# Tuning a minibinder against a clostridial flavodoxin domain

The target is a flavodoxin domain-containing protein from Clostridia, and the sequence used here may cover just one domain of it.

Target: MNTVIIFASRYGTAKECAEILARQIYGSVDLVDIQTEGVPELAHYDQVIIGGSIRFGQIQKQIKRFCRENIEELTKKKIGLFICCGLLENAKQNIENSFPQQLLDHAAAVECFGGKIDLNKLSFFDRIITNMVMKAVDQQGDKPAVLVEKIDRFCHEMNRDITKEWMKDFE

The binder is an 84-residue miniprotein with three helices.

Starting design: SLMTPEEFDRGIERLADLTREYIEAMRLTGRHPGNRRYRRRARRLLRRMLRLLRRMLAYRRGGREPVTEEAAEDYVDLLVMRAQ

Computed backbone of the complex, before any changes:
Amino acid sequence: MNTVIIFASRYGTAKECAEILARQIYGSVDLVDIQTEGVPELAHYDQVIIGGSIRFGQIQKQIKRFCRENIEELTKKKIGLFICCGLLENAKQNIENSFPQQLLDHAAAVECFGGKIDLNKLSFFDRIITNMVMKAVDQQGDKPAVLVEKIDRFCHEMNRDITKEWMKDFE
Amino acid sequence: SLMTPEEFDRGIERLADLTREYIEAMRLTGRHPGNRRYRRRARRLLRRMLRLLRRMLAYRRGGREPVTEEAAEDYVDLLVMRAQ
Repeated sequence: MNTVIIFASRYGTAKECAEILARQIYGSVDLVDIQTEGVPELAHYDQVIIGGSIRFGQIQKQIKRFCRENIEELTKKKIGLFICCGLLENAKQNIENSFPQQLLDHAAAVECFGGKIDLNKLSFFDRIITNMVMKAVDQQGDKPAVLVEKIDRFCHEMNRDITKEWMKDFE
Repeated sequence: SLMTPEEFDRGIERLADLTREYIEAMRLTGRHPGNRRYRRRARRLLRRMLRLLRRMLAYRRGGREPVTEEAAEDYVDLLVMRAQ
């Protein structure tokens, strides 16, 4: 089983999720950052997992373009789709905005893994304004987190046919 | 380009208000996906946040480095993520 995970990340969350997926998906798994790497020939892969991060309600344009340009080939493969976003209430709408409906209907797994931001990636001046605004906005300070249970369920669906094949070998 | 300390302090409160309004507008787009008015309102609020934030960042940086649109967008995205 050969899998490619094609992702785009802004603050590292989607990359982290792709790395977690790569450790749990059975067989050979390649990771491709579509923002910095060329897209490999898809013919070599049995499964394609595609994901990115949501900013202002939109996934990265590179992900949208990849899905549209490769829709015919992708619908011949086992497909997993994911997004990372903090506003979980909007996960369904963000998923529907991110991927063509044909691909969503075909996919074996579709999920939002949540997300988090590492504030240490901001410069000192940027953090001052953020901290001051946060004091004015929020008294509880709930923080978004990566939803490991959803990643585990997603991987289970992607591994399902491999699991069945493995069990046949024991019979 | 030159913001006073008093304007900066008012900017903090205004940016906080805009952040809260933007989050609510985004929630409404999710609840009512066919209603474009909520999406348009969210986009207007985002543009106001970006303009105000760029002025505030320029103030903090003393005007020495221009604040790119992409940097301001990353910053607003961070504010929204933390305020949710």

The site on the target combines a largely hydrophobic helix, bearing Ile129, Val133 and Met134, with neighbouring loops that present aromatic Tyr11 and Phe56 and charged Arg55 and Glu89. All structures and binding outcomes here are predicted, not measured. Each mutant is built on the current lead, initially the starting design, and compared with it.

## Tyrosine 22 to phenylalanine, alanine 83 to aspartate

The binder's Tyr22, in the first helix, grazes target Phe56, while Ala83, in the third, rests on target Met134. This mutant's engagement with the target likely fades.

Phe22 packs against Phe56, but Asp83 hardly reaches Met134. A carboxylate beside a greasy methionine is a plausible cost, though the substitutions are not tested separately.

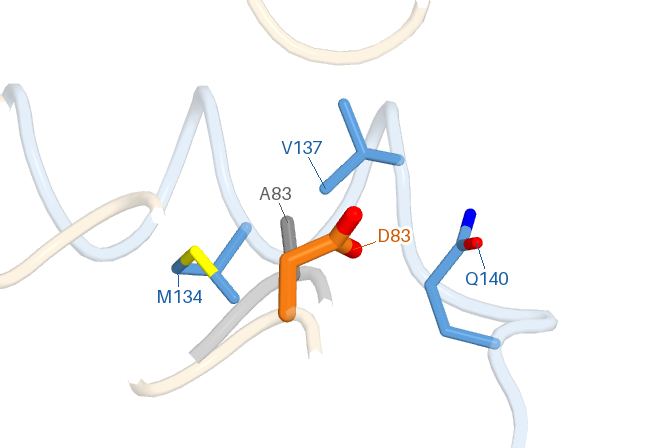
Alanine 83 to aspartate near target Met134, Val137 and Gln140, with the old side chain gray, the new one orange and target residues blue. Here and below, any dashes link polar atoms that lie close in one sampled model; only those that persist from model to model count as bonds in the text.

## Leucine 57 to alanine, glutamate 70 to phenylalanine, glutamate 73 to tryptophan, leucine 78 to methionine

Leu57, in the second helix, contacts target Ile129. In the third, Glu70 brushes target Arg55, Glu73 forms a salt bridge with it and touches Phe56, and Leu78 meets Leu122. Under these substitutions, predicted affinity drops steeply.

No reliable pose emerges. Removing two acids near an arginine and trimming a hydrophobic contact could both contribute.

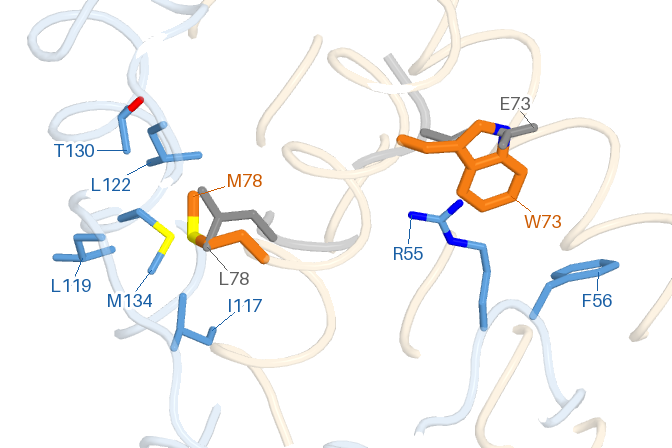
Leucine 78 to methionine and glutamate 73 to tryptophan, with target Arg55, Phe56 and Leu122.

## Alanine 16 to leucine

Ala16, in the first helix, sits against target Ala136. This substitution is expected to weaken the complex greatly.

Leu16 reaches target Val133 and Val137, but binder Leu15 loses Val133, and Arg20 loses both its packing on Val137 and its hydrogen bond to the Ala136 backbone. The larger side chain probably wedges apart two closely fitted helices.

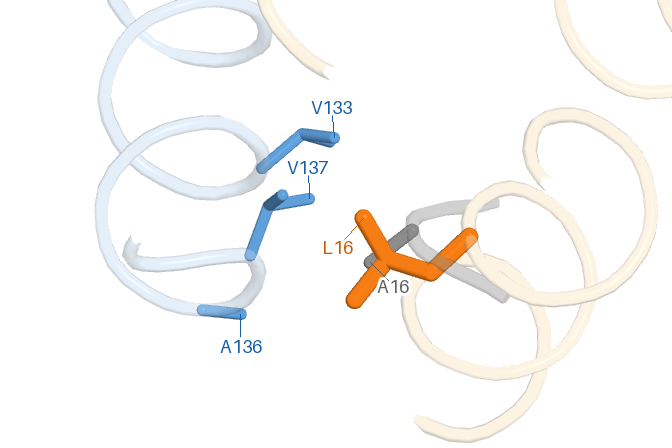
Alanine 16 to leucine beside target Val133, Ala136 and Val137.

## Arginine 60 to lysine

Arg60, in the second helix, lies across target Ile128 and Ile129. With lysine, the binder may well bind much as before, so the lead stays.

Lys60 keeps only the Ile129 contact, while binder Ala16 picks up Val137. Lysine offers the same charge and a similar aliphatic stem, which may be enough here.

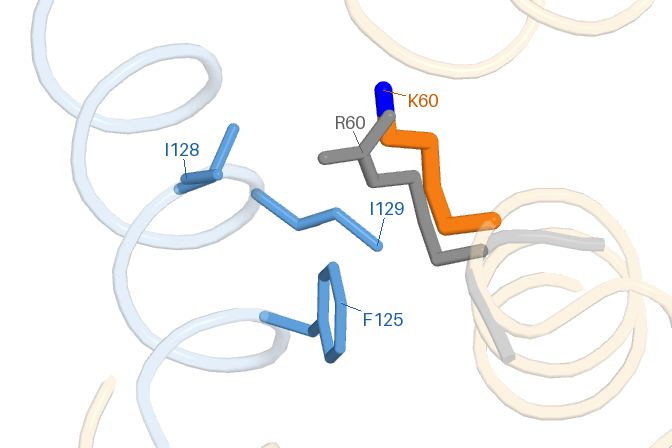
Arginine 60 to lysine near target Phe125, Ile128 and Ile129.

## Phenylalanine 8 to alanine, arginine 20 to isoleucine, tyrosine 75 to phenylalanine, alanine 83 to isoleucine

Phe8 contacts target Ile129, Arg20 hydrogen-bonds to the Ala136 backbone, and Ala83 touches Met134. Tyr75, in the third helix, hydrogen-bonds to target Asp126 and Thr130. The mutant is likely a far poorer binder than the current lead.

It cannot be placed on the target with confidence. Two hydrogen-bonding groups and an aromatic contact vanish together, so no single cause stands out.

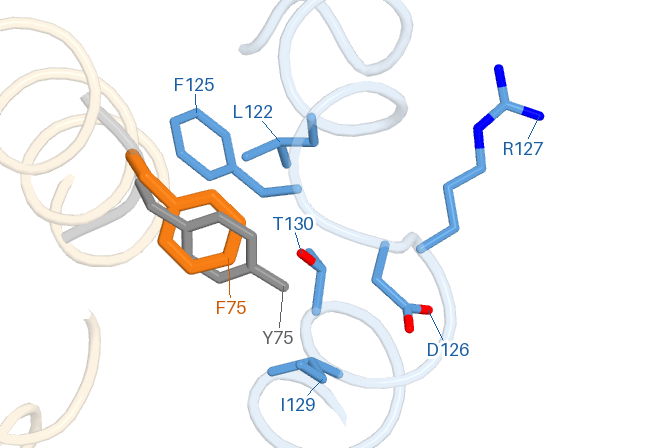
Tyrosine 75 to phenylalanine near target Asp126, Ile129 and Thr130.

## Arginine 82 to tyrosine

Arg82, late in the third helix, touches target Met134 and lies close to positively charged Lys143. The mutant's engagement with the target likely intensifies, making it the current lead.

Tyr82 packs on target Pro144, and binder Arg61 and Val67 gain contact with Phe124. A neutral side chain presumably relieves charge repulsion and better suits the nonpolar surroundings.

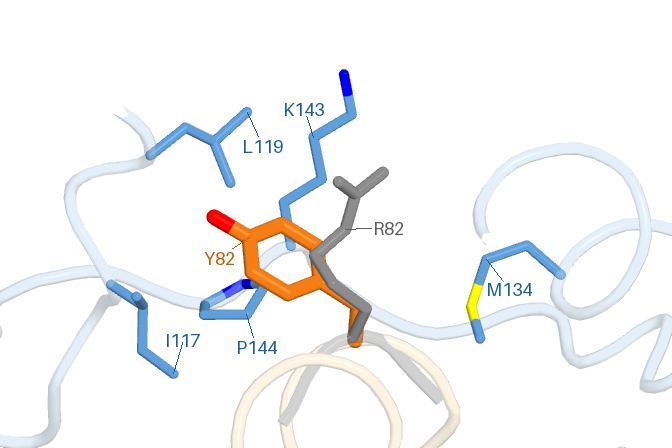
Arginine 82 to tyrosine among target Met134, Lys143 and Pro144.

## Tyrosine 22 to phenylalanine, glutamate 70 to tyrosine, tyrosine 75 to leucine, tyrosine 82 to valine

Tyr22 and Glu70 skim target Phe56 and Arg55, respectively. Tyr75 hydrogen-bonds to Asp126 and Thr130, and Tyr82 rests on Pro144. Under these changes, computed affinity falls sharply.

The modelled pose is too uncertain to read. Position 75 again loses its hydrogen-bonding group, a suspect but not an isolated cause.

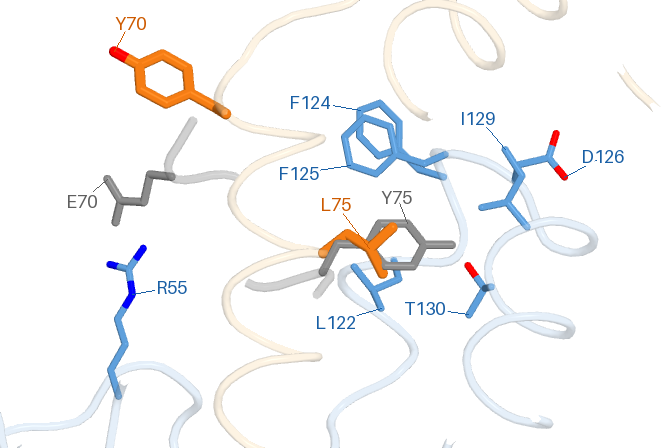
Tyrosine 75 to leucine and glutamate 70 to tyrosine, with target Arg55, Asp126 and Thr130.

## Aspartate 74 to tryptophan, leucine 78 to isoleucine

On the third helix, Asp74 hydrogen-bonds to target Tyr11 and pairs with Arg55, while Leu78 contacts Ile117, Leu119 and Phe125. These substitutions are expected to leave the complex about as strong, and are not adopted.

Trp74 packs on Tyr11, Ile117 and Leu122, Ile78 trades Phe125 for Leu122, and binder Asp77 forms a salt bridge with Arg55. New packing seems to offset the lost polar contacts.

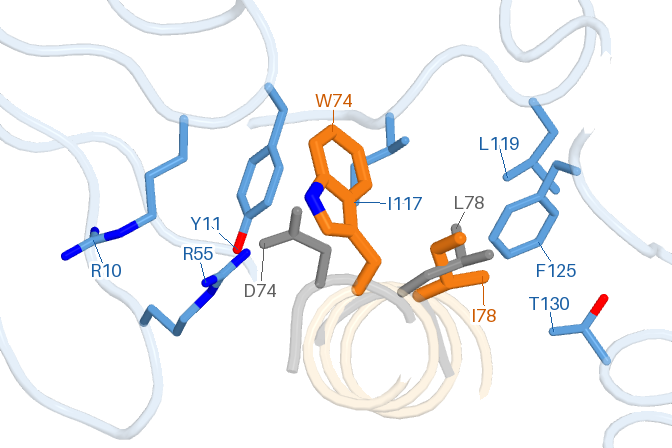
Aspartate 74 to tryptophan and leucine 78 to isoleucine near target Tyr11, Arg55, Ile117 and Leu119.

## Leucine 46 to valine, methionine 56 to phenylalanine, aspartate 77 to leucine, leucine 79 to isoleucine

In the second helix, Leu46 touches target Phe56, and Met56 touches target Ile129. In the third, Asp77 hydrogen-bonds to Tyr11, and Leu79 lies against Thr130, Val133 and Met134. With these substitutions, the binder may well bind far less avidly.

The binder shifts position. Its Val46 and Phe56 make no stable contact, Leu77 keeps Tyr11 without the hydrogen bond, and Ile79 only grazes Ile117. Changing several packing shapes at once probably unseats it.

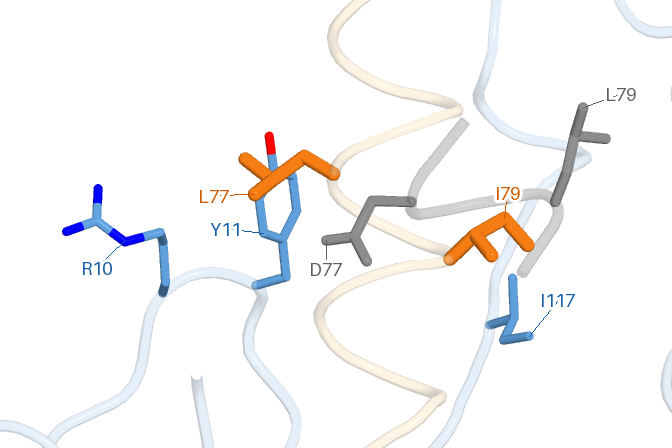
Aspartate 77 to leucine and leucine 79 to isoleucine near target Arg10, Tyr11 and Ile117, with the old binder laid onto the new pose.

## Valine 67 to tyrosine, leucine 79 to tyrosine

Val67, in the loop before the third helix, contacts target Phe124, and Leu79 sits against Thr130, Val133 and Met134. The mutant is likely a much poorer binder than the current lead.

Tyr67 merely brushes Asp126, Tyr79 gives up Met134, and binder Arg20, Met56 and Arg61 lose packing too. Leucine's shape may fit the target helix better than either replacement tried, though position 79 never changes alone.

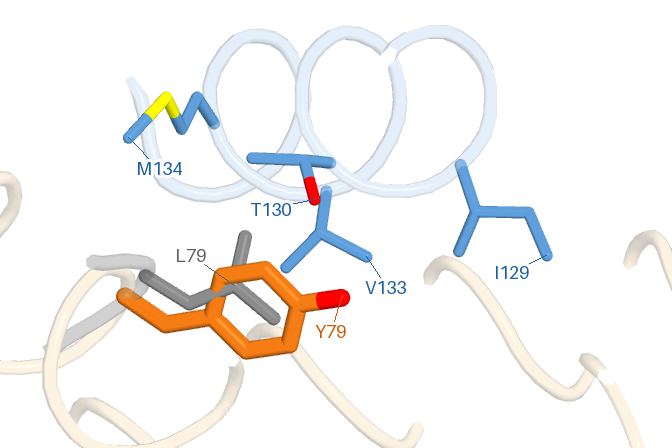
Leucine 79 to tyrosine against target Thr130, Val133 and Met134.

## Leucine 53 to isoleucine, aspartate 74 to tryptophan, leucine 78 to isoleucine, methionine 81 to phenylalanine

Leu53, in the second helix, grazes target Ile129. Asp74 engages Tyr11 and Arg55, Leu78 contacts Ile117, Leu119 and Phe125, and Met81 lies on Gly86, Lys116, Ile117 and Pro144. This mutant's engagement likely intensifies, and all four substitutions enter the current lead.

Phe81 keeps methionine's partners and adds target Tyr11, Cys85 and Gly115. Trp74 and Ile78 both meet Ile117 and Leu122, while Ile53 has no lasting contact. Since the changes at 74 and 78 were neutral as a pair, a flat ring settling against glycine-bearing loops is an attractive explanation, but Phe81 is not tested alone.

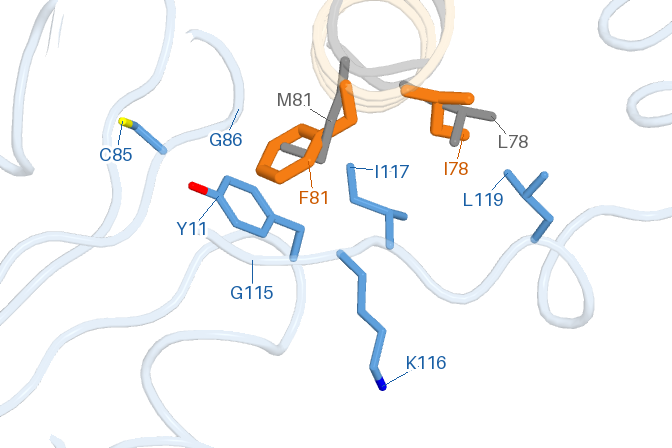
Methionine 81 to phenylalanine and leucine 78 to isoleucine among target Tyr11, Gly86, Gly115 and Ile117.

## Tyrosine 82 to leucine

Tyr82 now hydrogen-bonds to the backbone of target Ile117 and contacts Leu119, Met134 and Pro144. Under this substitution, predicted affinity moves downward.

Leu82 keeps Leu119 and Met134 but loses the hydrogen bond and Pro144, and binder Glu70 loses a salt bridge to Arg55. In this background, tyrosine's reach and hydroxyl appear to help.

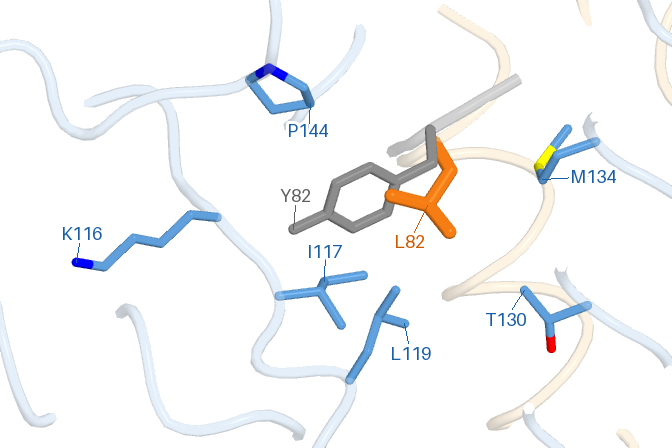
Tyrosine 82 to leucine near target Ile117, Leu119, Met134 and Pro144.

## Alanine 16 to valine, glutamate 70 to leucine, isoleucine 78 to asparagine, tyrosine 82 to glutamate

Ala16 sits against target Ala136 and Val137, and Glu70 pairs with Arg55. Ile78 and Tyr82 cover the patch around Ile117 and Leu119. These substitutions are expected to weaken the complex severely.

No dependable pose is found. Polar groups on a hydrophobic patch, extra bulk at 16 and a lost salt bridge are all possible causes.

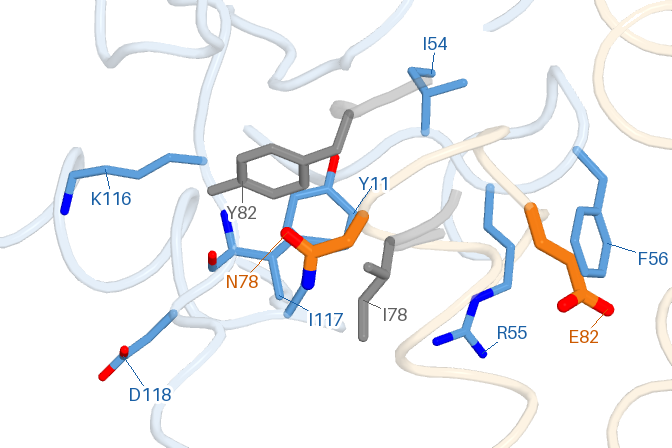
Tyrosine 82 to glutamate and isoleucine 78 to asparagine, laid onto the earlier design's pose, with target Tyr11, Lys116 and Ile117.

## Tyrosine 75 to glutamine

Tyr75 hydrogen-bonds to target Asp126 and Thr130 and packs on Ile129. With glutamine, the binder may well bind about as before, leaving the lead unchanged.

Gln75 still hydrogen-bonds to the Asp126 backbone and to Thr130, and binder Leu57 regains Ile129. This suggests that the polar tip matters more than the ring.

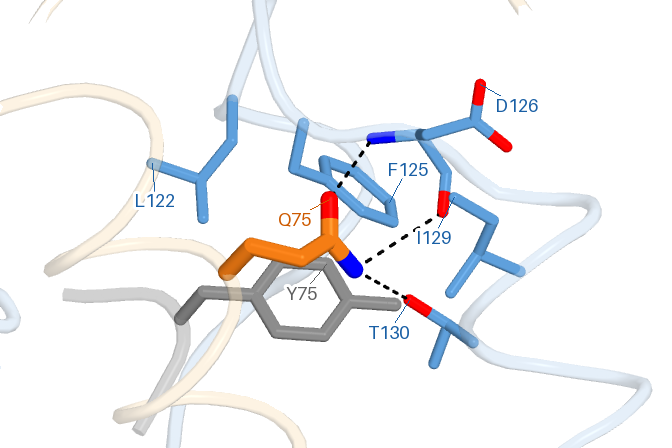
Tyrosine 75 to glutamine beside target Asp126, Ile129 and Thr130.

## Isoleucine 12 to phenylalanine, arginine 20 to tyrosine, arginine 60 to phenylalanine, glutamate 73 to arginine

In the first helix, Ile12 contacts target Met132 and Val133, and Arg20 hydrogen-bonds to the backbone of Ala136 and Val137. Arg60 lies on Phe125 and Ile129, and Glu73 pairs with Arg55. The mutant is likely far weaker than the current lead.

The pose moves: Phe12 lands on Ile128, Phe60 on Phe124, Tyr20 scarcely meets Ala136, and Arg73 makes no steady contact. Added bulk, lost hydrogen bonds and a positive charge facing Arg55 could each contribute.

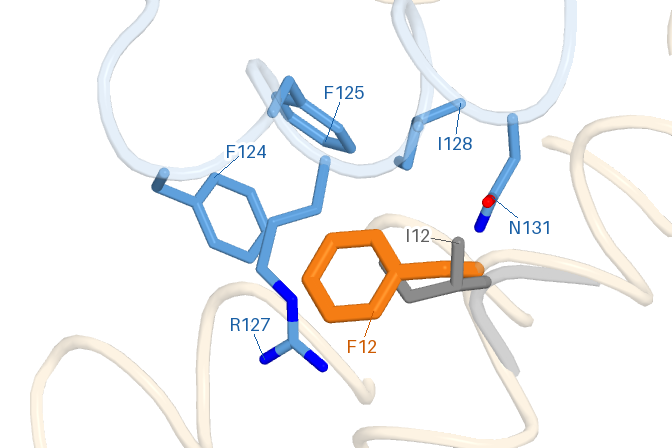
Isoleucine 12 to phenylalanine near target Phe124, Phe125 and Ile128, with the old binder laid onto the new pose.

## Tyrosine 75 to glutamine, tyrosine 82 to leucine

Tyr75 hydrogen-bonds to target Asp126 and Thr130, while Tyr82 bonds to the Ile117 backbone and touches Leu119, Met134 and Pro144. The double mutant's engagement likely intensifies, and it becomes the current lead.

Gln75 bonds to the same residues, Leu82 packs on Ile117, Leu119 and Met134, and binder Tyr22, Met26 and Arg39 gain target Phe56. Separately, one substitution was neutral and the other unfavorable. Two smaller side chains may let the binder settle differently, but the contacts do not fully explain the gain.

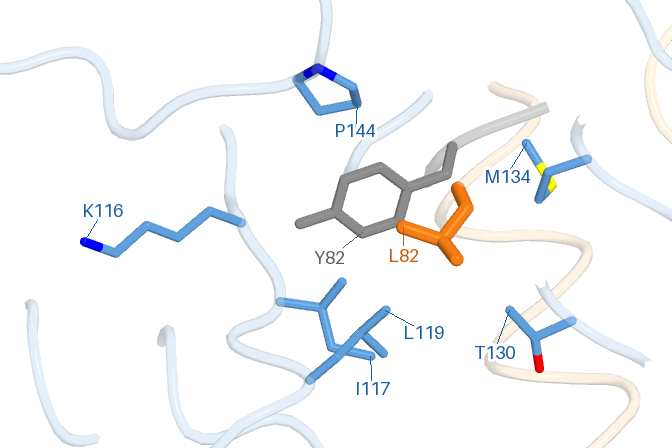
Tyrosine 82 to leucine in the double mutant, among target Ile117, Leu119 and Met134.

## What this target wants from a binder

That last mutant is the best overall, with a confidently modelled interface and predicted binding far better than the start. Its new residues are Ile53, Trp74, Gln75, Ile78, Phe81 and Leu82.

Final design: SLMTPEEFDRGIERLADLTREYIEAMRLTGRHPGNRRYRRRARRLLRRMLRLIRRMLAYRRGGREPVTEEAAEWQVDILVFLAQ

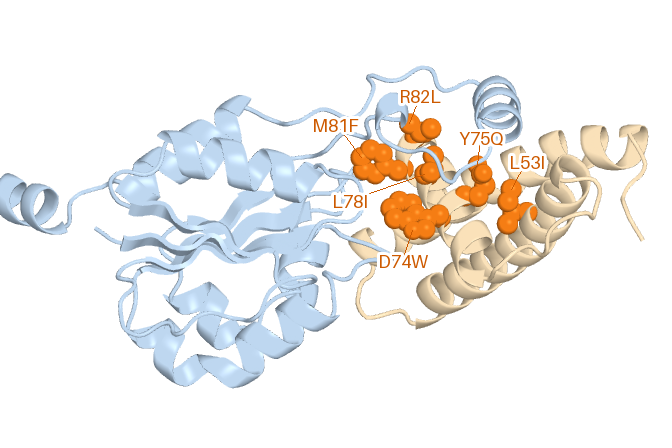
The final complex, with the target pale blue, the binder pale orange and side chains that differ from the start as orange spheres.

Along the target's helix, from Ile129 to Val137, the predictions favor closely fitted hydrophobic side chains: the binder's Phe8, Ile12, Met56, Leu57 and Leu79, with a small alanine at 16. Around target Ile117, the best design places Ile78 and the ring of Phe81. Position 82 does best uncharged, with tyrosine or leucine preferred depending on position 75.

The favored designs also keep their polar anchors: Arg20 at the target's backbone, tyrosine or glutamine at 75 for Asp126 and Thr130, Glu73 and Asp77 facing Arg55, and Arg27 and Arg31 facing Glu89.

The predictions argue against bulk at 16 and a positive charge at 82. More tentatively, because the evidence comes from combined substitutions, they discourage reshaping Leu79, stripping away the polar anchors, or putting polar groups at 78 and acids at 82 or 83.